# A nanobody against a phage tail protein, mutation by mutation

The surface that this nanobody covered on its target, a phage tail protein from Enterobacterales, was mostly helical. It offered exposed methionines, a stretch of mixed acidic, basic and nonpolar side chains, and a loop near the end of the chain.

Target sequence: MTEKYNLKALKAALLKSDEHVIEVPMFGTKTFIRRLKAAELQANEDGMKGAIESGDMNEAARLNVELLLSCFTTPDGNRIPAASLPTVDELLAAHDNPTLVEAISTVKRHAVGTLEDAEKN

Starting nanobody: EVQLVESGGGLVQPGGSLTLSCAASGSNFSLTPFAWYRQAPGKKRELVAEIFGTGRTNYMDSVKGRFTISRDNAKNSVYLQMNSLRAEDTAVYYCAAEDIFSVSPGYSHWGQGTLVTVSS

This is the structural model for those sequences.
């Protein structure tokens, strides 16, 4: 019996990825965050460079909060609908800058794989 | 531009105590995460402790309960209180700061280091 190579199944398999969900305390509660995809990091990096070059620090802060909100998942790794999350403006209004900076640092460390290494060492 | 200057290193006997200080210059001190790293001869630099702008801390396992990191936002200073020192704590200790506007996470600014020697 010769199994035919299924190119449609191959495409699906090549696009399938592990979300790399971890439990992290943030904002005084148990949260679950996924690992950001390369395209998401690149989009944030490009937007951040543009905001810094134009001196628009409000845009820089908004881009980072957008990235942060996109990372939250259920414990099982499912994406959370936007209606079930605060907006960027709501999160900026609810928290001080040190709290937001810490959360964003944690998300970026998980995205590049340095968060787990630092804690284990 | 952030500049970091460590002080307080020296020779101490096992079981002794030492306080390291890190004076930071530049803006955004109160938001900035800081850390102490150490590097013993022939070994890789390792994270000892870190402290966030919120005051939350992390410690490597071998120093938990013996070392305390703290910050003083009014003095723009970070401290490492080292108690119950052991020979294996001998290393050059570095203060490090994260650039909160960098697209790359982690510690990017470093002091010159201060030597701690624990020997009888």
């Amino acid at each position: 019996m010769t199994e035919k190579y299924n190119l449609k199944a191959l495409k699906a398999a090549l696009l399938k990825s592990d979300e790399h969900v971890i439990e992290v305390p943030m904002f005084g509660t148990k949260t679950f965050i996924r690992r950001l995809k390369a395209a998401e990091l690149q989009a944030n990096e490009d937007g951040m460079k543009g905001a810094i070059e134009s001196g628009d620090m409000n845009e820089a802060a908004r881009l980072n909060v957008e990235l942060l909100l996109s990372c939250f998942t259920t414990p099982d790794g499912n994406r959370i609908p936007a209606a079930s999350l605060p907006t960027v403006d709501e999160l900026l209004a609810a928290h001080d800058n040190p709290t937001l900076v810490e959360a964003i640092s944690t998300v970026k460390r998980h995205a590049v794989g340095t968060l787990e290494d630092a804690e284990k060492n | 531009e952030v500049q970091l200057v460590e002080s307080g290193g020296g020779l101490v006997q096992p079981g002794g105590s030492l306080t390291l200080s890190c004076a930071a210059s530049g803006s955004n001190f109160s938001l900035t995460p800081f850390a102490w790293y150490r590097q013993a001869p022939g070994k890789k630099r390792e994270l000892v402790a870190e402290i966030f702008g919120t005051g939350r801390t992390n410690y490597m396992d071998s120093v938990k309960g013996r070392f305390t990191i703290s910050r003083d936002n009014a003095k723009n200073s970070v401290y490492l209180q080292m108690n119950s020192l052991r020979a294996e704590d001998t290393a050059v200790y570095y203060c490090a700061a994260e650039d909160i506007f960098s697209v790359s996470p982690g510690y990017s600014h470093w002091g010159q280091g201060t030597l701690v020697t624990v020997s009888s």

Every structure and binding outcome here was computed, and none was measured. Numbering runs sequentially along each chain, not by an antibody scheme. A script chose the mutations, all in the binder, and applied them to the best design so far, which we call the baseline.

## 1. Valine 103 to leucine

With valine 103 changed to leucine in CDR3, predicted association was about on par with the baseline, so valine stayed. Valine had rested against the target's Glu45 and Met48. Leucine kept only Glu45, while the binder's Tyr107 gained a hydrogen bond to target Arg109, perhaps an even trade.

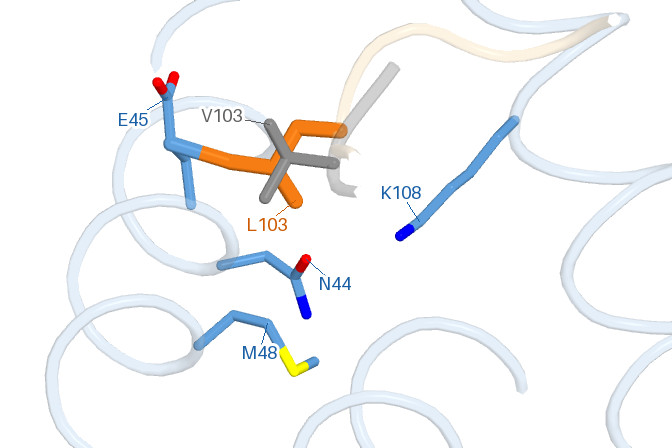
Valine 103 (gray) to leucine (orange), with target Asn44, Glu45, Met48 and Lys108 in blue. These views use one predicted model apiece and draw its polar contacts as dashes; some don't hold up in repeat predictions, and the text doesn't count them.

## 2. Tyrosine 107 to proline

The tyrosine 107 to proline variant was modelled as about as good a binder as the baseline, and was not kept. This CDR3 tyrosine had only grazed target Arg109. Proline made no lasting contact, but the binder's Phe52 now leaned on that arginine, so little seemed lost.

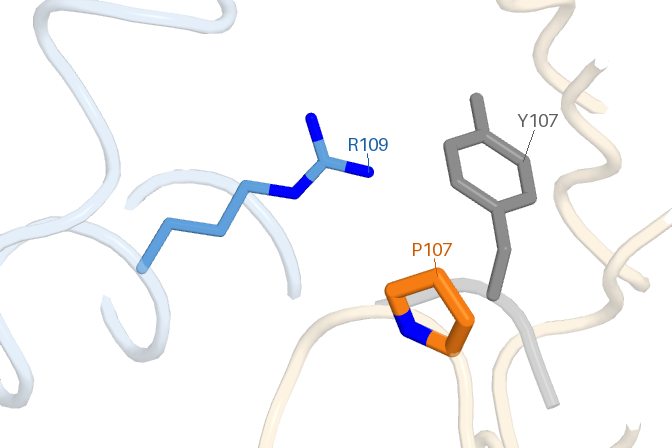
Tyrosine 107 to proline, with target Arg109.

## 3. Arginine 56 to histidine

Arginine 56 to histidine in CDR2 gave a better predicted binder and a new baseline. Arginine had formed a salt bridge with target Glu102; histidine stayed against that glutamate and hydrogen-bonded to it. A compact ring may have cost less to hold in place than a long, flexible chain.

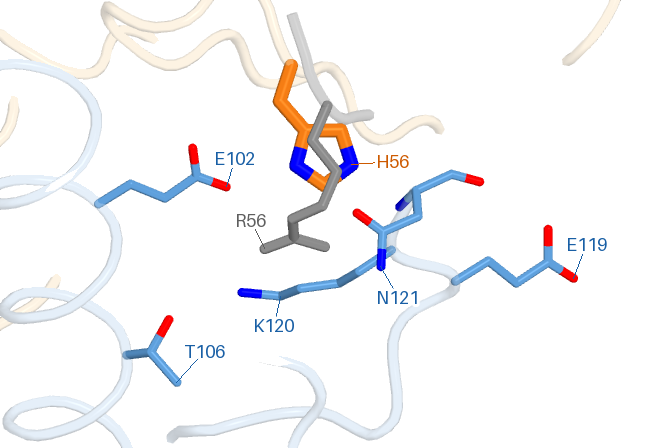
Arginine 56 to histidine, with target Glu102, Thr106 and Glu119 through Asn121.

## 4. Positions 52, 54 and 56

Together, phenylalanine 52 to histidine, threonine 54 to glutamate and histidine 56 to lysine were very harmful to predicted binding, and were dropped. All three original CDR2 residues had touched target Glu102, and the variant could not be placed reliably. A new glutamate beside Glu102 may have been repelled, though no single mutation could be blamed.

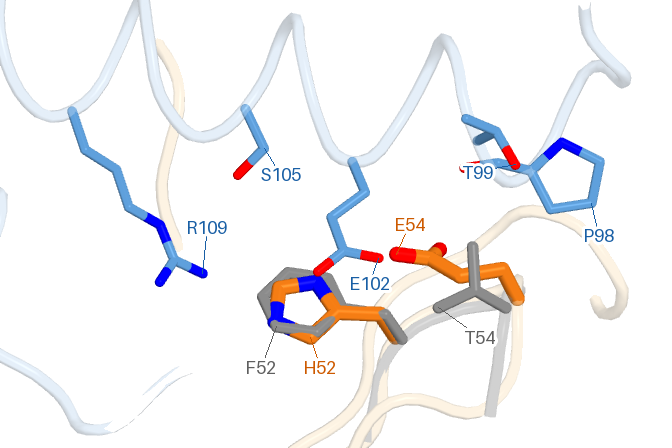
Threonine 54 to glutamate and phenylalanine 52 to histidine, overlaid on the baseline pose, with target Pro98, Thr99, Glu102 and Arg109.

## 5. Proline 105 to aspartate

For the binder carrying proline 105 to aspartate, computed association roughly matched the baseline, so proline remained. This CDR3 proline had lain against target Lys108, Arg109 and Val112, whereas aspartate only brushed Val112. The binder shifted, and new packing possibly compensated: its Glu98 met target Ser105, and its Val103 met target Leu41 and Lys108.

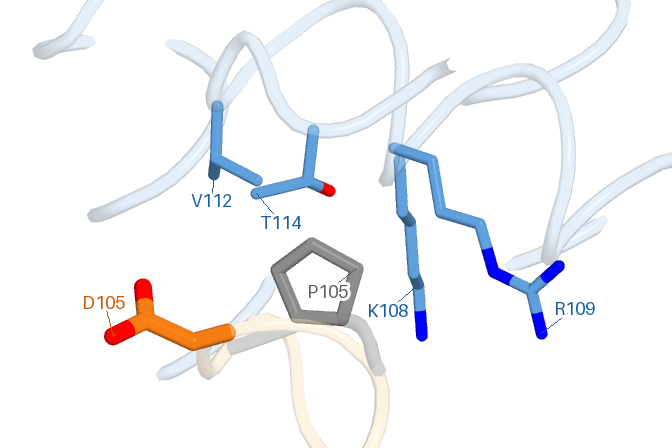
Proline 105 to aspartate, with target Lys108, Arg109, Val112 and Thr114.

## 6. Positions 52, 58 and 105

The variant combining phenylalanine 52 to isoleucine, asparagine 58 to proline and proline 105 to leucine was predicted to bind far worse, and was discarded. Binder Phe52 and Pro105 had both pressed against target Arg109, while Asn58 had skimmed the target's terminal loop. No dependable pose remained. Losing an aromatic ring, straining CDR2 with proline or adding bulk in CDR3 could each have contributed.

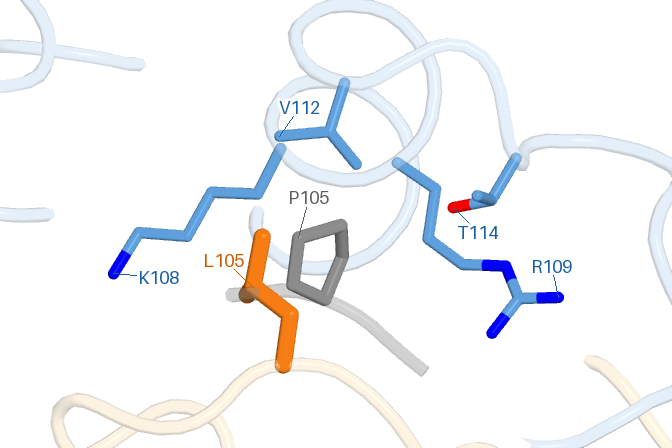
Proline 105 to leucine, with target Lys108, Arg109, Val112 and Thr114.

## 7. Proline 105 to glycine

Proline 105 to glycine made a better predicted binder, and was carried forward. Proline's packing against target Lys108, Arg109 and Val112 gave way to faint contact with those residues and Thr114, so the contacts did not explain the gain. Glycine, which has no side chain and allows unusual backbone angles, may have let CDR3 relax.

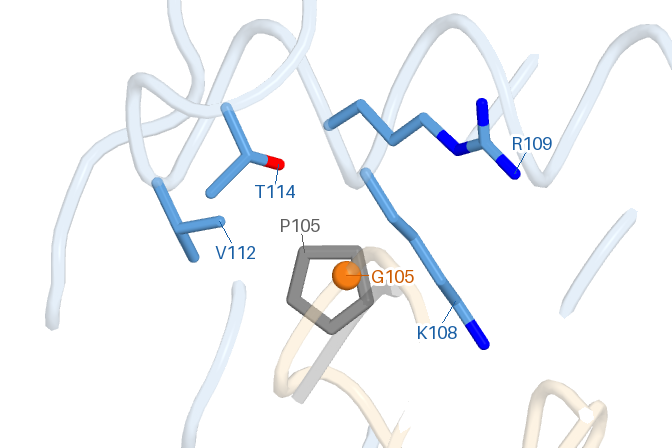
Proline 105 to glycine, with target Lys108, Arg109, Val112 and Thr114.

## 8. Glycine 105 to leucine

For modelled binding, glycine 105 to leucine was severely harmful, and glycine stayed. Leucine packed against target Leu41, Lys108 and Val112, where glycine had hardly touched anything, and binder Pro33 reached target Val101. But binder Ser102 lost its backbone hydrogen bond to target Lys108. The bulk may have displaced the loop, costing more than the new packing repaid.

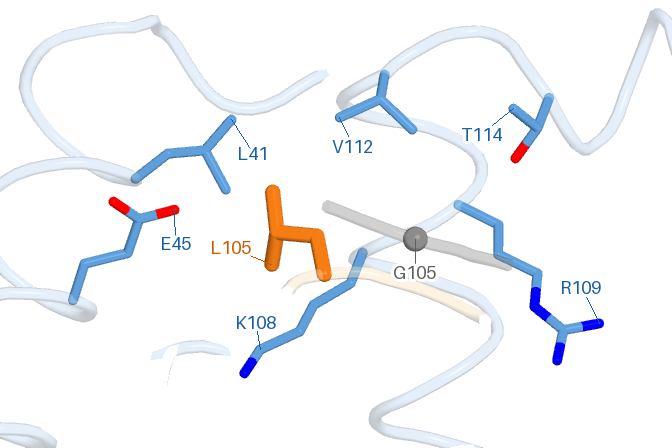
Glycine 105 to leucine, with target residues including Leu41, Lys108 and Val112.

## 9. Glycine 105 to glutamate

With glycine 105 mutated to glutamate, predicted association was disfavored, and the baseline held. Of glycine's light contacts, only target Val112 remained. Glutamate formed no salt bridge with the target's nearby Lys108 or Arg109, so the loop presumably gave up flexibility for no return.

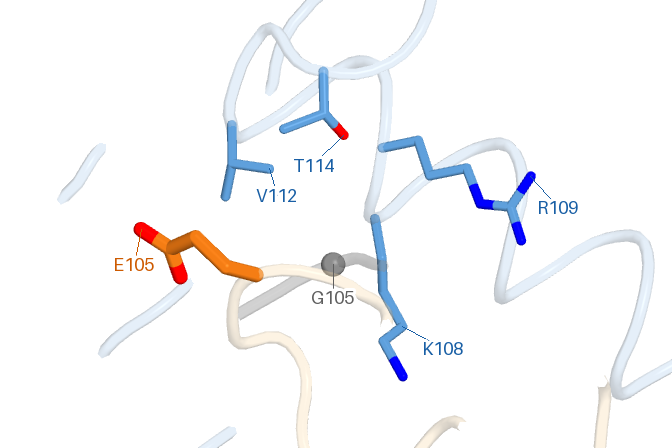
Glycine 105 to glutamate, with target Lys108, Arg109, Val112 and Thr114.

## 10. Positions 50, 98 and 105

The design with glutamate 50 to arginine, glutamate 98 to serine and glycine 105 to arginine was a far worse predicted binder, and was set aside. Both glutamates, in CDR2 and CDR3, had made salt bridges with target Arg109, and Glu98 had also hydrogen-bonded to target Ser105. No trustworthy pose emerged. Removing two acids and adding two bases near a positive patch probably turned attraction into repulsion.

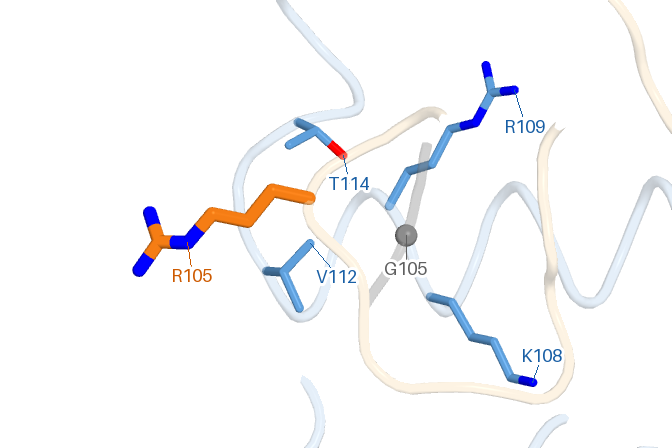
Glycine 105 to arginine, overlaid on the baseline pose, with target Lys108, Arg109, Val112 and Thr114.

## 11. Threonine 54 to lysine

Threonine 54 to lysine produced a much worse computed binder, so threonine was retained. It had nestled against target Pro98, Thr99 and Glu102, hydrogen-bonding to the last. With lysine, the binder had no convincing placement. Although the charge might have suited Glu102, this snug site apparently needed something short.

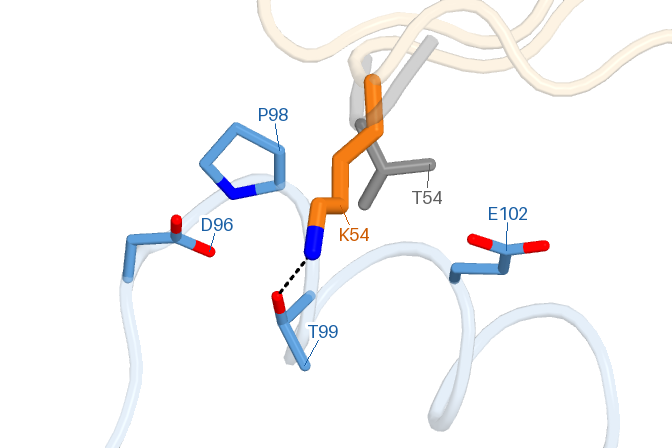
Threonine 54 to lysine, with target Asp96, Pro98, Thr99 and Glu102.

## 12. Positions 102, 105 and 107

Serine 102 to proline, glycine 105 to aspartate and tyrosine 107 to serine jointly did great harm to predicted binding, and none was kept. Binder Ser102 and Tyr107 had hydrogen-bonded to target Lys108 and Arg109, respectively. Now proline merely skimmed the target around Met48 and Met57, and the other two made no stable contact.

The pose moved, and despite some new packing, binder Phe101 left target Met48 and Ile52, while binder Phe52 left target Arg109. The combination probably reshaped CDR3.

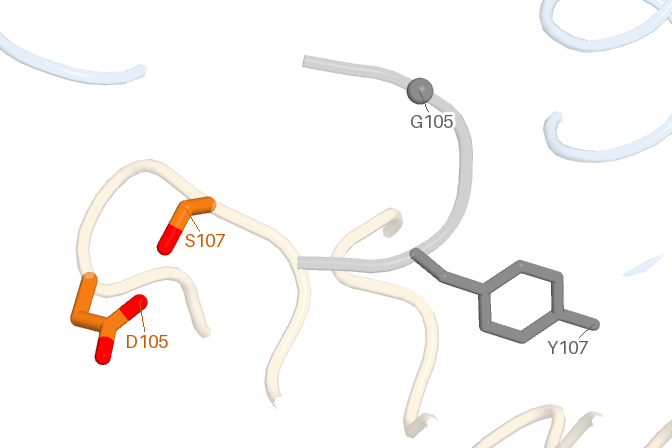
Glycine 105 to aspartate and tyrosine 107 to serine, with the old binder laid onto the new pose and no target residue near enough to draw.

## 13. Positions 28, 30 and 104

For the binder carrying asparagine 28 to phenylalanine, serine 30 to glutamate and serine 104 to asparagine, predicted association was favored, and all three entered the baseline. In CDR1, Asn28 had lacked a steady partner, whereas phenylalanine settled against target Met57. Binder Leu31 also gained target Val101. Positions 30 and 104 still only grazed target Pro98 and Val112, respectively. Aromatic rings pair well with methionine, a plausible explanation, but no mutation was tested alone.

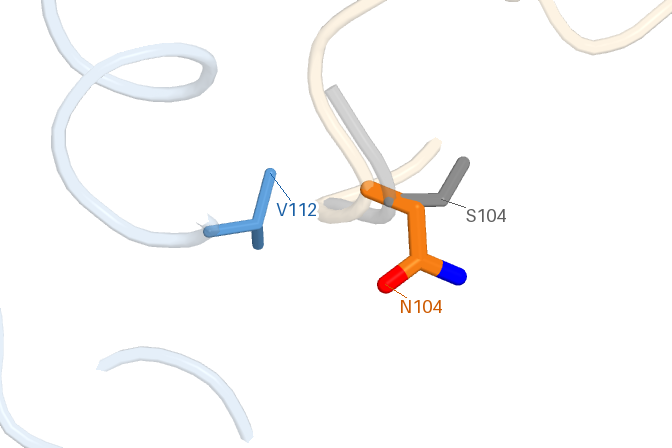
Serine 104 to asparagine, with target Val112.

## 14. Phenylalanine 28 to tyrosine

The phenylalanine 28 to tyrosine variant was expected to bind about as well as the baseline, which kept phenylalanine. With the added hydroxyl, packing against target Met57 faded to a light touch, suggesting that close contact there was not essential.

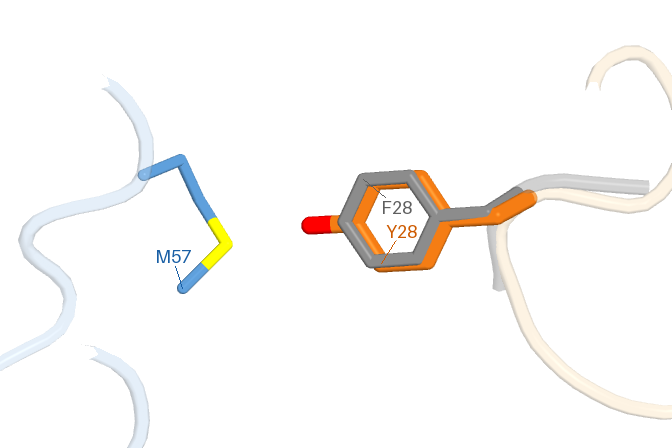
Phenylalanine 28 to tyrosine, with target Met57.

## 15. Positions 52, 101 and 105

Phenylalanine 52 to glutamate, phenylalanine 101 to tyrosine and glycine 105 to isoleucine yielded a far worse predicted binder, which was rejected. In the baseline, Phe52 covered target Glu102 and Arg109, Phe101 sat on target Met48, Ile52 and Met57, and the Gly105 backbone now hydrogen-bonded to target Thr114. The variant had no reliable pose. An acid near Glu102, a hydroxyl in a greasy patch and a branched side chain replacing glycine were all possible causes.

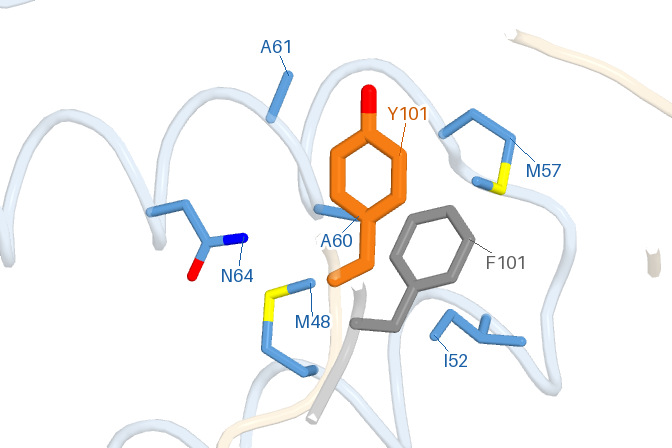
Phenylalanine 101 to tyrosine, with target residues including Met48, Ile52 and Met57.

## 16. Glutamate 98 to phenylalanine

Glutamate 98 to phenylalanine was harmful to computed binding, and glutamate stayed. The ring still lay against target Ser105 and Arg109, but could supply neither the hydrogen bond nor the salt bridge. Binder Pro33 replaced Leu31 against target Val101, while binder Phe52 lost target Arg109 and Ser102 lost its bond to target Lys108. Nonpolar packing seemed a poor substitute at this polar site.

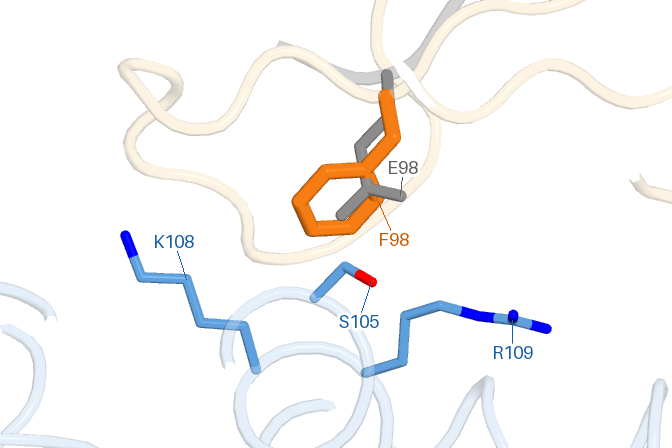
Glutamate 98 to phenylalanine, with target Ser105, Lys108 and Arg109.

## What the target wanted

The best design of the series carried arginine 56 to histidine, proline 105 to glycine, asparagine 28 to phenylalanine, serine 30 to glutamate and serine 104 to asparagine. Its interface was modelled with confidence, and it was predicted to bind far better than the start.

Final nanobody: EVQLVESGGGLVQPGGSLTLSCAASGSFFELTPFAWYRQAPGKKRELVAEIFGTGHTNYMDSVKGRFTISRDNAKNSVYLQMNSLRAEDTAVYYCAAEDIFSVNGGYSHWGQGTLVTVSS

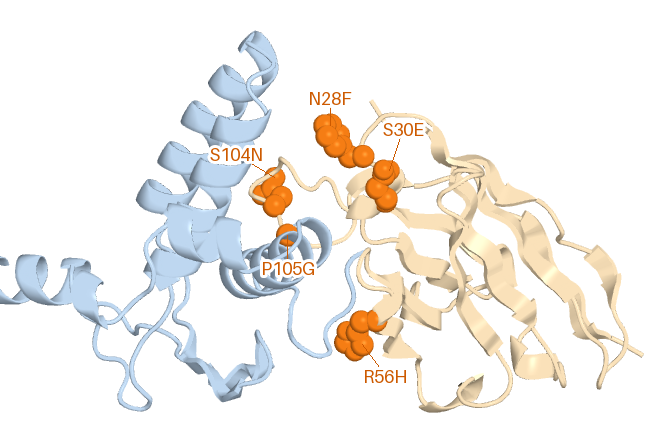
The whole final complex, with the target pale blue, the binder pale orange and side chains that differ from the start as orange spheres.

The predictions favored acids at binder positions 50 and 98, facing target Arg109, with binder Tyr107 adding a hydrogen bond. Around target Glu102, they favored a binder that kept aromatic Phe52 and short, polar Thr54, with histidine over arginine at 56.

Nonpolar binder residues carried much of the rest: Leu31 and Ile100 against target Val101, Val103 against target Leu41, and Phe101 on the target's methionine patch. Beside that patch, phenylalanine or tyrosine served similarly at binder position 28. In CDR3, the predictions preferred glycine at 105 and an intact backbone hydrogen bond from Ser102 to target Lys108.

They argued against leucine or glutamate at binder position 105, lysine at 54, and giving up the salt bridges to target Arg109. Extra packing or a nearby opposite charge was not enough by itself to improve predicted binding.